Designing a nanobody against a DUF488 domain-containing protein

A phenylalanine in a loop is the landmark of this site, with several nanobody side chains gathered around its ring. It belongs to the target, a DUF488 domain-containing protein from the TACK group of archaea, and the sequence here may be just one domain. All structures below are computer models, and every effect on binding is predicted from them rather than measured.

Target: MAQLFFEGEPDFFTIGYSGRSISNLISTLKNYGVTLVVDVRRFPTSKVEDFKRENLRLHLEENGIKYLWLGDKLGGFRSGGYRKYVESEEFNEGISRLVELSKSEVVCILCLERKPKHCHRRFIAEALENMGFKVYHIV

Starting nanobody: EVQLVESGGGLVQPGGSLRLSCAASGGISSSAWMGWFRQAPGKEREFVAAIHWSAGDTAYADSVKGRFTISADNSKNTAYLQMNSLKPEDTAVYYCAKNDFDEPVDWGQGTLVTVSS

Co-folded model of the target and the binder:
């Protein structure tokens, strides 16, 4: 009897757009086979027009990548701090939505900061990892 | 911990302008957001505007877009809210807020803005 456990593809990706052009973001997402970007910015805006919510959505969709904003459930700027927010029902609803989507999509979680340690997405990743999912941070 | 002090509130006629200031007494992390919330009598506190401290990205509630402008002077640890074309429904106590993603929000004491003819 052989039990074949291979280290498979990540279940989720994360990415920060800081310092990237829109074309670099899209080519990077394609290289990882991402099919859905889940935008977890509480405020899905930017000084760079291409990263404003509606423009980002259009760019992604023109390139065959779906877009969903979940900043209402998973965004930062929470009254008690994000470390406490991960215990909330709203956070858990957001995580459940990510897990549901990952069954049919290659999901990449998007926010501003290039490095996850400077962004609330590290807590999202930790929650998913605690549930047994693999998360790869694209830096 | 950062202390936030708001100033610039007052009584103004509809169509008028005010500029709110929020001075921070300590360092503000490059990853922090500073912003403004407001609370009208009998209502819950609601988001007005925010600015990312290092990146300068701004966000606005739909009700204030085009009328309010948030800005920051990092050298003075101060955020500003320029409020133009004020309406009676803008009447509220305005609270400055600072959030670094893993810490509780720091709140100011509030400054009253009254828009009345």
């Amino acid at each position: 009897m052989a039990q074949l456990f291979f280290e498979g593809e990540p279940d989720f990706f994360t990415i920060g757009y800081s310092g990237r052009s829109i074309s670099n973001l899209i080519s990077t997402l394609k290289n990882y086979g991402v099919t859905l970007v889940v935008d977890v910015r509480r405020f899905p805006t930017s000084k760079v027009e291409d990263f404003k919510r509606e423009n980002l959505r259009l760019h992604l969709e023109e390139n065959g990548i779906k877009y969903l904003w979940l900043g209402d459930k998973l965004g930062g700027f929470r009254s008690g701090g994000y470390r406490k927010y991960v215990e909330s029902e709203e956070f858990n609803e957001g995580i459940s939505r990510l897990v549901e989507l990952s069954k049919s999509e290659v999901v990449c979680i998007l926010c501003l900061e290039r490095k996850p340690k400077h962004c609330h997405r590290r807590f999202i990743a930790e929650a998913l990892e605690n549930m047994g999912f693999k998360v790869y941070h694209i830096v | 911990e950062v202390q936030l002090v708001e100033s610039g509130g007052g009584l103004v006629q509809p169509g008028g302008s005010l500029r709110l200031s929020c001075a921070a007494s300590g360092g503000i992390s490059s990853s922090a957001w500073m912003g403004w919330f407001r609370q009208a009598p009998g209502k819950e506190r609601e988001f007005v505007a925010a600015i990312h401290w290092s990146a300068g990205d701004t966000a606005y509630a739909d009700s204030v877009k085009g009328r309010f402008t948030i800005s920051a002077d990092n050298s003075k640890n101060t955020a500003y809210l320029q409020m133009n074309s004020l309406k009676p429904e803008d009447t509220a106590v305005y609270y400055c807020a600072k959030n670094d993603f893993d810490e509780p929000v720091d709140w100011g004491q509030g400054t009253l803005v009254t828009v009345s003819s």

Numbering runs sequentially along each chain and follows no antibody scheme. The landmark is the target's Phe77, contacted by the binder's Trp33, Phe37, Ala50, Ala97 and Asn99. Nearby, the target's Phe43 meets the binder's Trp33, Phe47, Ala50 and Ala59. In CDR2, His52 hydrogen-bonds to the target's Glu113, and Asp57 to the backbone of its Lys47. In CDR3, Phe101 lies against the target's His118, Cys119 and His120, while Asp102 forms a salt bridge with its Arg122. All mutations are in the binder, and each design is compared with its parent, the best design so far.

What is the call on W33F+D57L: keep, cut or indifferent? Cut, since predicted binding worsens. In the parent, Trp33 touches both target phenylalanines, and Asp57 rests on the target's Ser46 while bonding to the Lys47 backbone. Phenylalanine offers a smaller ring, and leucine's side chain cannot hydrogen-bond. Either could matter, but the design has no reliable modeled pose to show what changes.

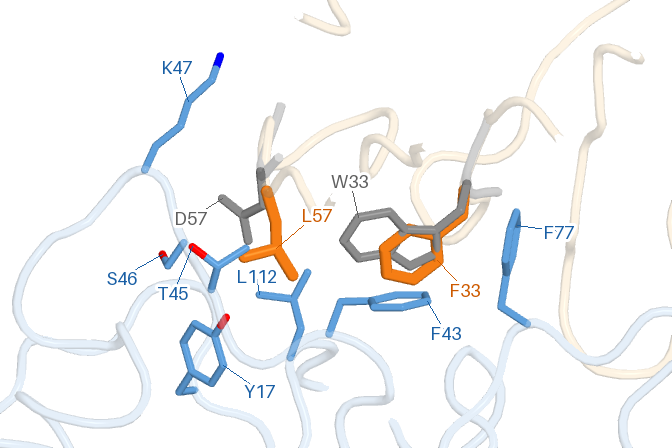
W33F+D57L near the target's Phe43, Ser46, Lys47 and Phe77, with old side chains in gray, new ones in orange and target residues in blue. Dashes in these pictures mark polar contacts in a single prediction; the text counts only contacts that most of the models share.

Is S31Y+F101E an upgrade over the parent? No, it is predicted to be a sideways move. In CDR1, Ser31 only grazes the target's Glu113 and His118, whereas tyrosine is long enough to pack against them. Glu101 keeps contact with the target's His120 but gives up His118 and Cys119. A gain may offset a loss, or both may be unimportant. The parent stays.

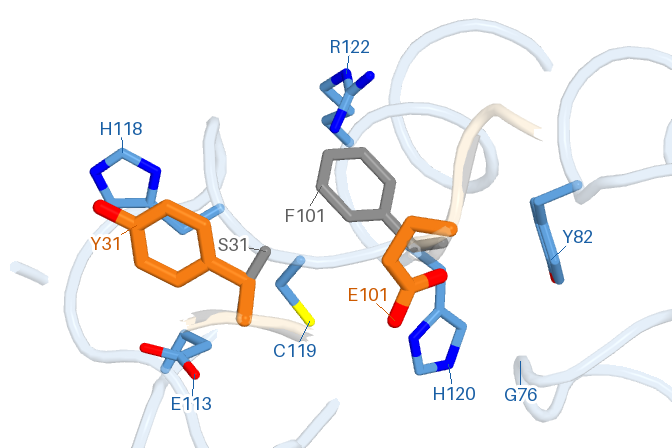
S31Y+F101E beside the target's Glu113, His118, Cys119 and His120.

Does A59M+D102E affect how the binder holds the target? It seems to: predicted binding weakens, and the pair is dropped. Methionine needs more room than Ala59, which sits against the target's Phe43. Glutamate keeps the charge that pairs Asp102 with the target's Arg122 but carries it farther out. Crowding or a misplaced charge is plausible, though the model finds no dependable pose in which to check.

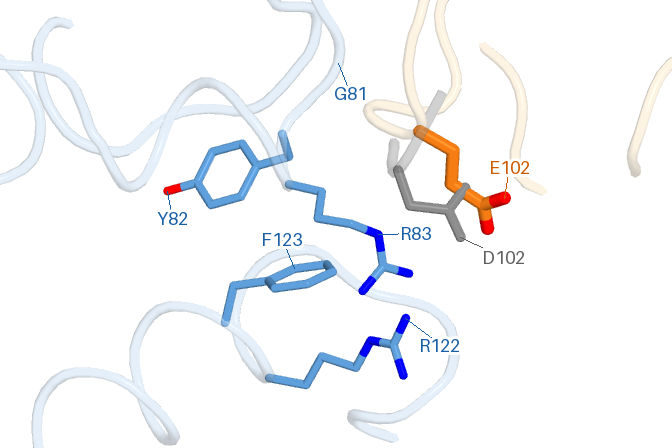
D102E, laid onto the parent's pose, near the target's Arg83, Arg122 and Phe123.

Is the N99S design an improvement on the parent? No, its computed binding is on par. Asn99 in CDR3 packs against the target's Phe77 and hydrogen-bonds to its backbone. The shorter serine keeps the packing and loses the bond, which suggests that this bond adds little here. Asn99 is retained.

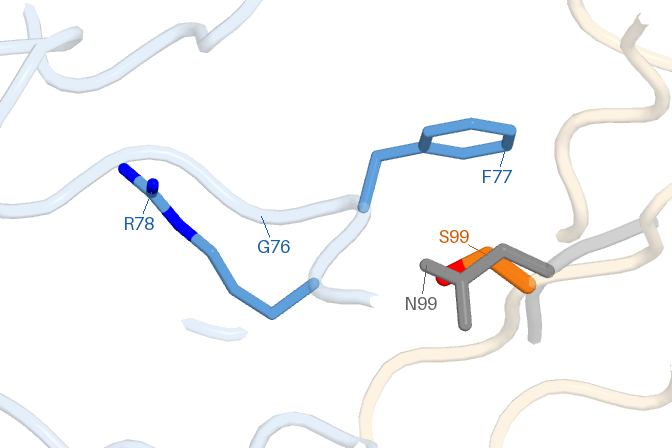
N99S beside the target's Gly76, Phe77 and Arg78.

Is T58A+F101I worse at binding than the parent? No, the two are predicted to be comparable, so the parent stands. Position 58 in CDR2 merely brushes the target's Thr45 with either side chain. Ile101 still meets the target's His118 and Cys119, and trades His120 for Phe123. An aromatic ring at 101 appears dispensable.

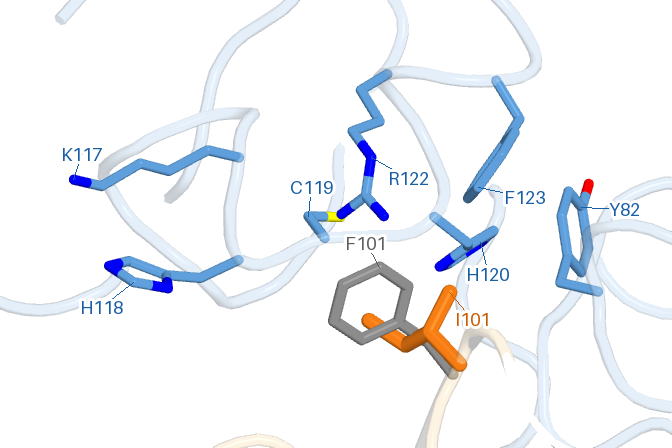
F101I among the target's His118, Cys119, His120 and Phe123.

Could D57N give the binder a tighter hold? Yes, the modeled hold is tighter, and this design becomes the parent. Asparagine preserves the aspartate's contacts with the target's Ser46 and Lys47 backbone. It adds hydrogen bonds to the target's Tyr17 and Thr45 backbone, and packs on Thr45 as well. Elsewhere, the binder's Phe101 gains contact with the target's Arg122. The likely explanation is that an amide, nearly the same shape as a carboxylate, can donate hydrogen bonds as well as accept them, which suits a loop offering backbone carbonyls.

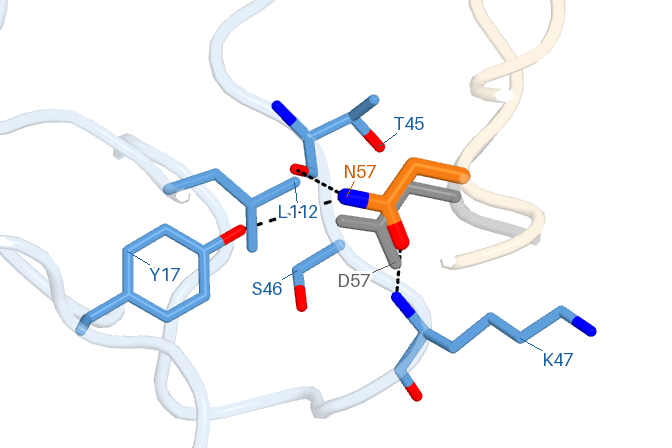
D57N beside the target's Tyr17, Thr45, Ser46 and Lys47.

Should N57F+F101I be kept, cut or met with indifference? Cut, because predicted binding is far worse. No trustworthy pose emerges. A phenyl ring cannot make Asn57's hydrogen bonds, and isoleucine replaces a Phe101 that now spans the target's Lys117 through His120, plus Arg122 and Phe123. F101I was tolerated in an earlier pair, so suspicion falls on position 57, although this design does not isolate it.

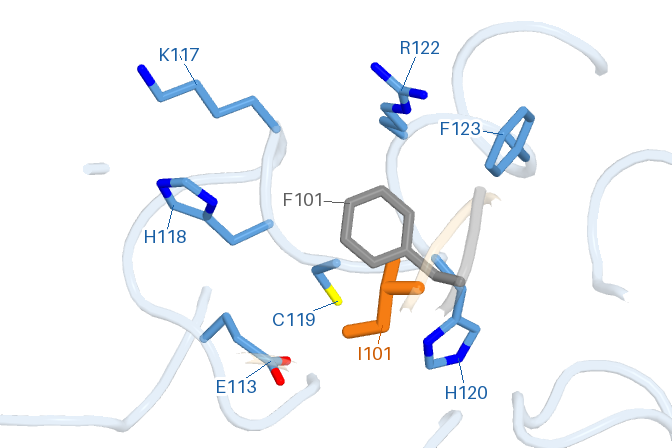
F101I, laid onto the parent's pose, near the target's His118, Cys119, His120, Arg122 and Phe123.

Is S31H+N99D+F101L+E103G an upgrade? Yes, it is a predicted upgrade, and all four mutations carry forward. His31 packs on the target's Glu113 and His118, where serine reached only His118. Asp99 stays against the target's Phe77 but loses the parent's hydrogen bonds to the Phe77 and Arg78 backbone. Leu101 covers less than phenylalanine, keeping the target's Cys119 and His120, while its own backbone bonds to Arg122. Gly103 makes no lasting contact where glutamate grazed the target's Gly81. The binder's Phe47 also gains the target's Phe77, and Asp102 loses Phe123. A smaller, more flexible CDR3 may settle better, but no single mutation can be credited.

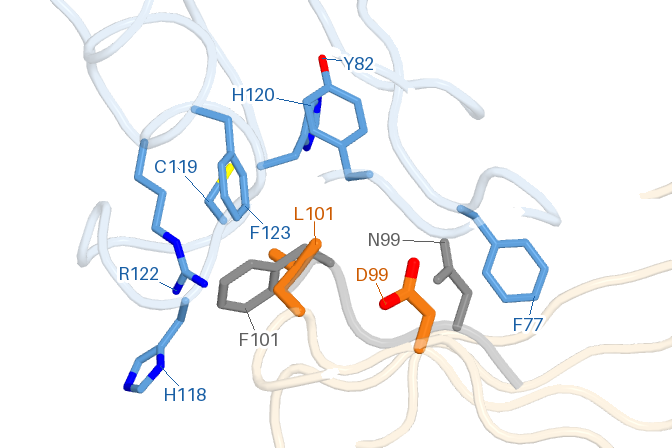
N99D and F101L with the target's Phe77, Cys119, His120 and Arg122.

Does L101V make a difference to binding? It seems to: predicted binding improves, and valine joins the parent. Val101 packs only on the target's Cys119, giving up leucine's contact with His120 and the backbone bond to Arg122. The contacts do not explain the gain. One possibility is that a compact side chain branched close to the backbone favors a more suitable loop shape.

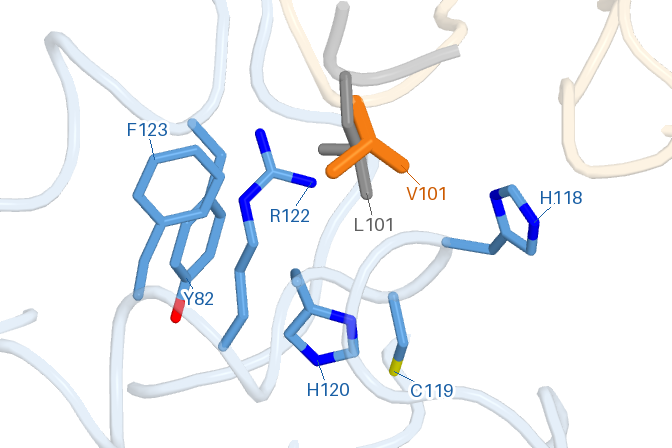
L101V near the target's His118, Cys119, His120 and Arg122.

Is P104H+V105Y an improvement over the parent? No, it is predicted to be a large step backward, and is discarded. In CDR3, Pro104 has no steady contact, and histidine just grazes the target's Arg83. Val105 skims the target's Arg78, Ser79 and Gly81, whereas tyrosine packs on these and Phe77 and bonds to the Phe77 and Arg78 backbone. The binder's His31, Val101 and Gly103 gain hydrogen bonds too. These richer contacts leave the result unexplained, and either mutation could be responsible.

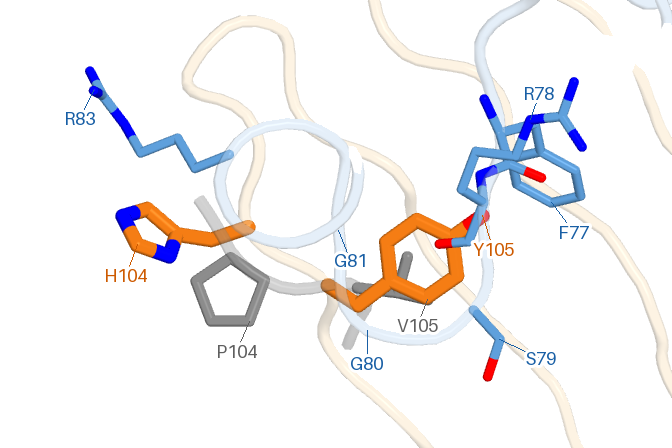
P104H+V105Y along the target's Phe77 to Gly81 loop and Arg83.

Does P104T bind worse than the parent? No, they are comparable in the model, and proline stays. Threonine lightly touches the target's Gly81. The binder's Val101 gains a backbone bond to the target's Arg122, and Gly103 to Tyr82 and Arg83, but Phe47 loses Phe77 and Asp102 loses its Arg122 salt bridge. These shifts may cancel, and proline itself does not appear essential.

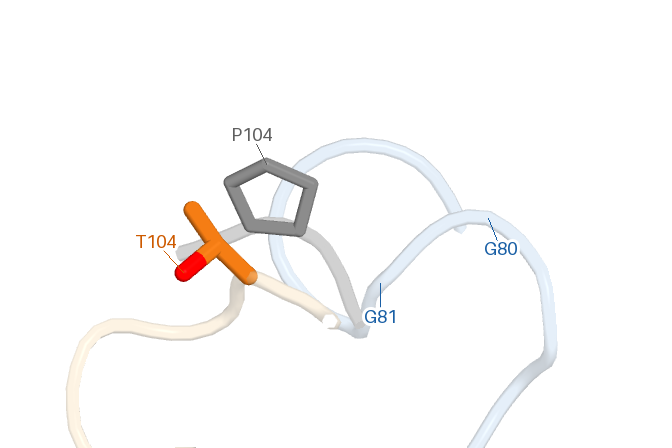
P104T near the target's Gly80 and Gly81.

Could T58A+V105W tighten the hold on the target? Yes, a tighter hold is predicted, and both mutations pass into the parent. Position 58 still hardly meets the target's Thr45. Trp105, unlike valine, lies along the target's whole stretch from Phe77 to Gly81, where glycines leave backbone accessible to a flat ring. The binder's Asp102 swaps its Arg122 salt bridge for a hydrogen bond to the target's His118. Tryptophan is the likelier contributor, since T58A appeared earlier in a neutral pair. Still, it is not tested alone, and the tyrosine design shows that a ring here is no guarantee.

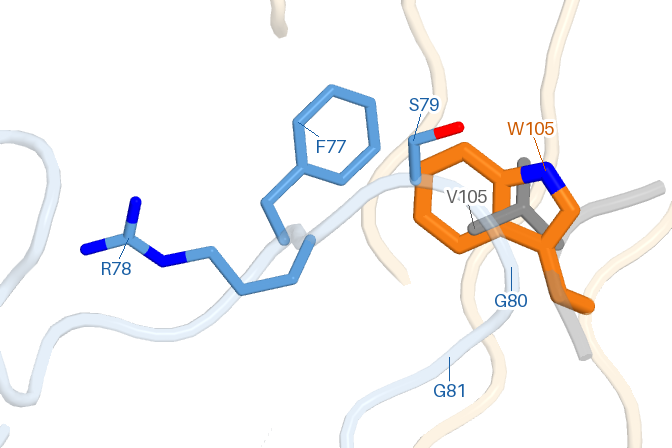
V105W along the target's Phe77, Arg78, Ser79, Gly80 and Gly81.

Is H52W one to keep, to cut or to shrug at? Cut it, as predicted binding falls sharply. His52 packs on the target's Leu112 and hydrogen-bonds to Glu113. Tryptophan does both and packs on Glu113 too, while the binder's Asn57 loses contact with the target's Ser46. The bulkier ring may displace CDR2, although so small a change in contacts hardly accounts for so large a drop.

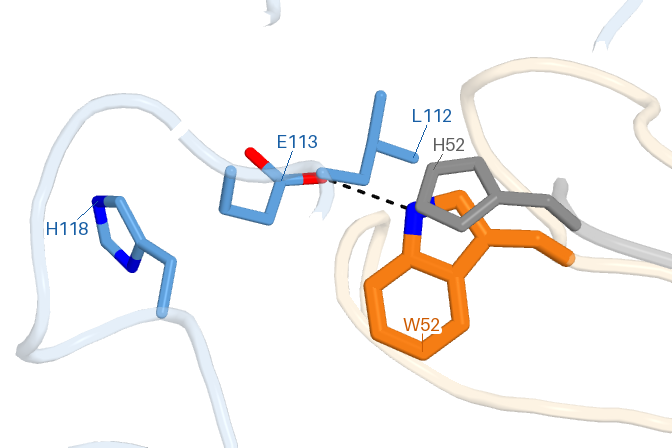
H52W beside the target's Leu112, Glu113 and His118.

Is H31N+N57K+D102P+W105R an upgrade on the parent? No, it is a severe predicted downgrade, and none of it is kept. The model cannot place this binder with confidence. The mutations remove His31's ring from the target's Glu113 and His118, Asn57's amide from the Thr45 to Lys47 loop, Asp102's bond to His118, and Trp105's ring from the Phe77 loop. They also add positive charges near the target's Lys47 and Arg78. Repulsion is plausible, but the causes cannot be separated.

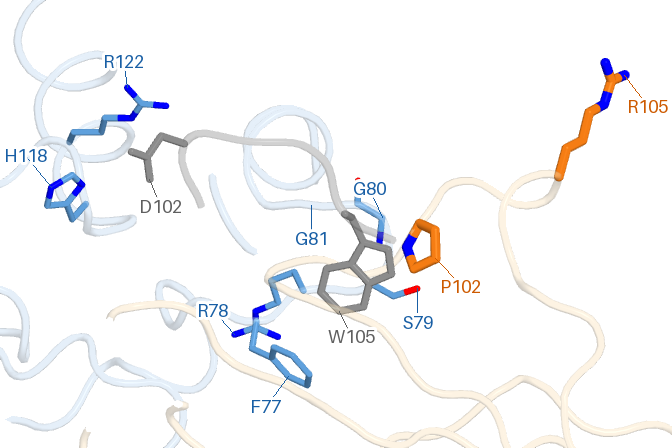
D102P and W105R, laid onto the parent's pose, near the target's Phe77, Arg78, His118 and Arg122.

Does A58L+D99E affect binding? Apparently so: computed binding improves, making this the parent. Leu58, like alanine, only brushes the target's Thr45. Glu99 packs on the target's Phe77 and bonds to its backbone, as Asp99 does in the parent's current model. The differences lie elsewhere. The binder's His31 gains a hydrogen bond to the target's Glu113, Asn57 to Tyr17, and Val101 to the Tyr82 backbone. Meanwhile Ala50 leaves the target's Phe43, and Val101 leaves His118 and Cys119. The binder may seat itself a little differently, though it is unclear which mutation drives this.

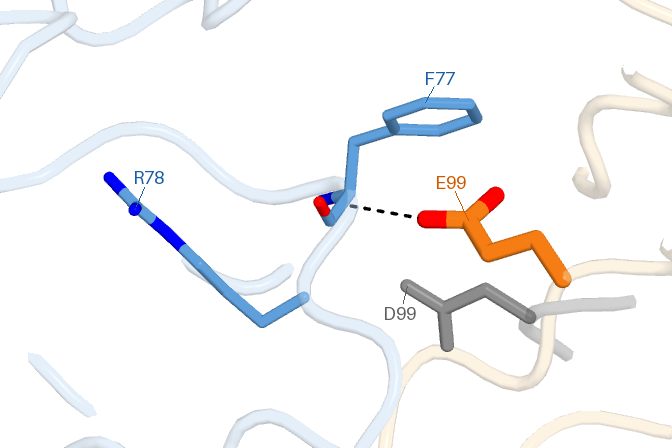
D99E beside the target's Phe77 and Arg78.

Is D100F an improvement over the parent? No, predicted binding takes a long step backward, so Asp100 stays. This CDR3 aspartate only grazes the target's Gly81, and phenylalanine does little more, brushing Arg78 too. Yet the binder's Asp102 loses the backbone bonds to the target's Tyr82 and Arg83 that it makes in the parent, along with a salt bridge to Arg83. Asp100 may therefore help shape the loop that presents its neighbors.

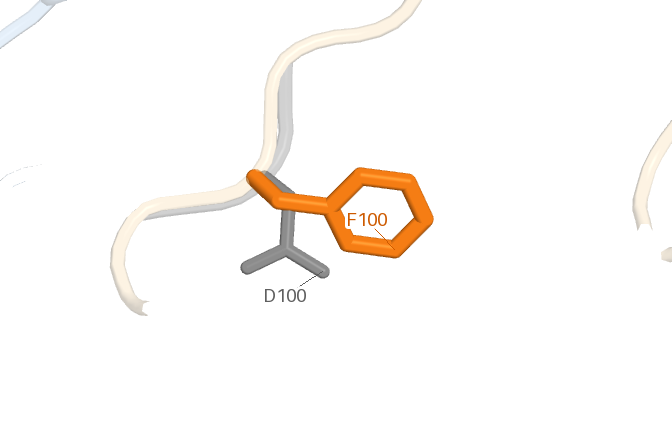
D100F, with no target residue close enough to be drawn.

The best design overall is the one produced by A58L+D99E, which differs from the start by S31H+D57N+T58L+N99E+F101V+E103G+V105W. It is predicted to bind far better than the starting nanobody, and its interface is modeled with confidence.

Final nanobody: EVQLVESGGGLVQPGGSLRLSCAASGGISSHAWMGWFRQAPGKEREFVAAIHWSAGNLAYADSVKGRFTISADNSKNTAYLQMNSLKPEDTAVYYCAKEDVDGPWDWGQGTLVTVSS

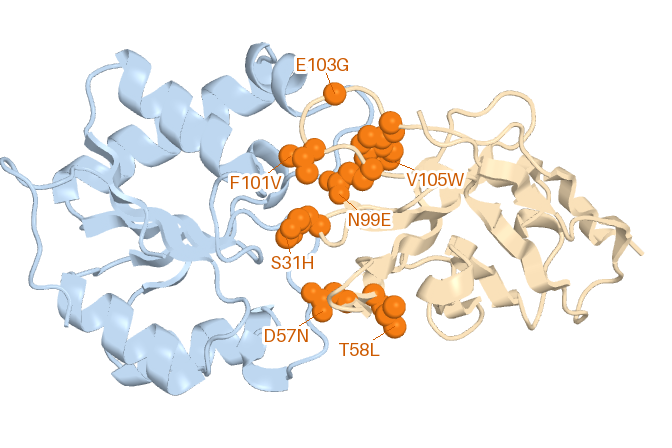
The final complex, with the target in pale blue, the binder in pale orange and side chains that differ from the start as orange spheres.

The predictions favor a binder that surrounds the target's Phe77 and Phe43 with the aromatic Trp33, Phe37 and Phe47 and the small Ala50 and Ala59. Glu99 and the broad ring of Trp105 extend that cover along the Phe77 loop. Toward the target's Glu113, they favor histidines at binder positions 31 and 52, and for Tyr17 and the Thr45 to Lys47 loop, a small neutral amide at 57. In CDR3, they favor a compact valine at 101, with Asp102 pairing with the target's Arg83 and Arg122, and the backbone of 101 to 103 bonding to the target's Gly81 through Arg83. The models argue against tryptophan at 52 and phenylalanine at 100. Less directly, since other mutations came with them, they discourage leucine, phenylalanine or lysine at 57. Extra contacts alone do not ensure better predicted binding, and a residue that hardly meets the target can still matter.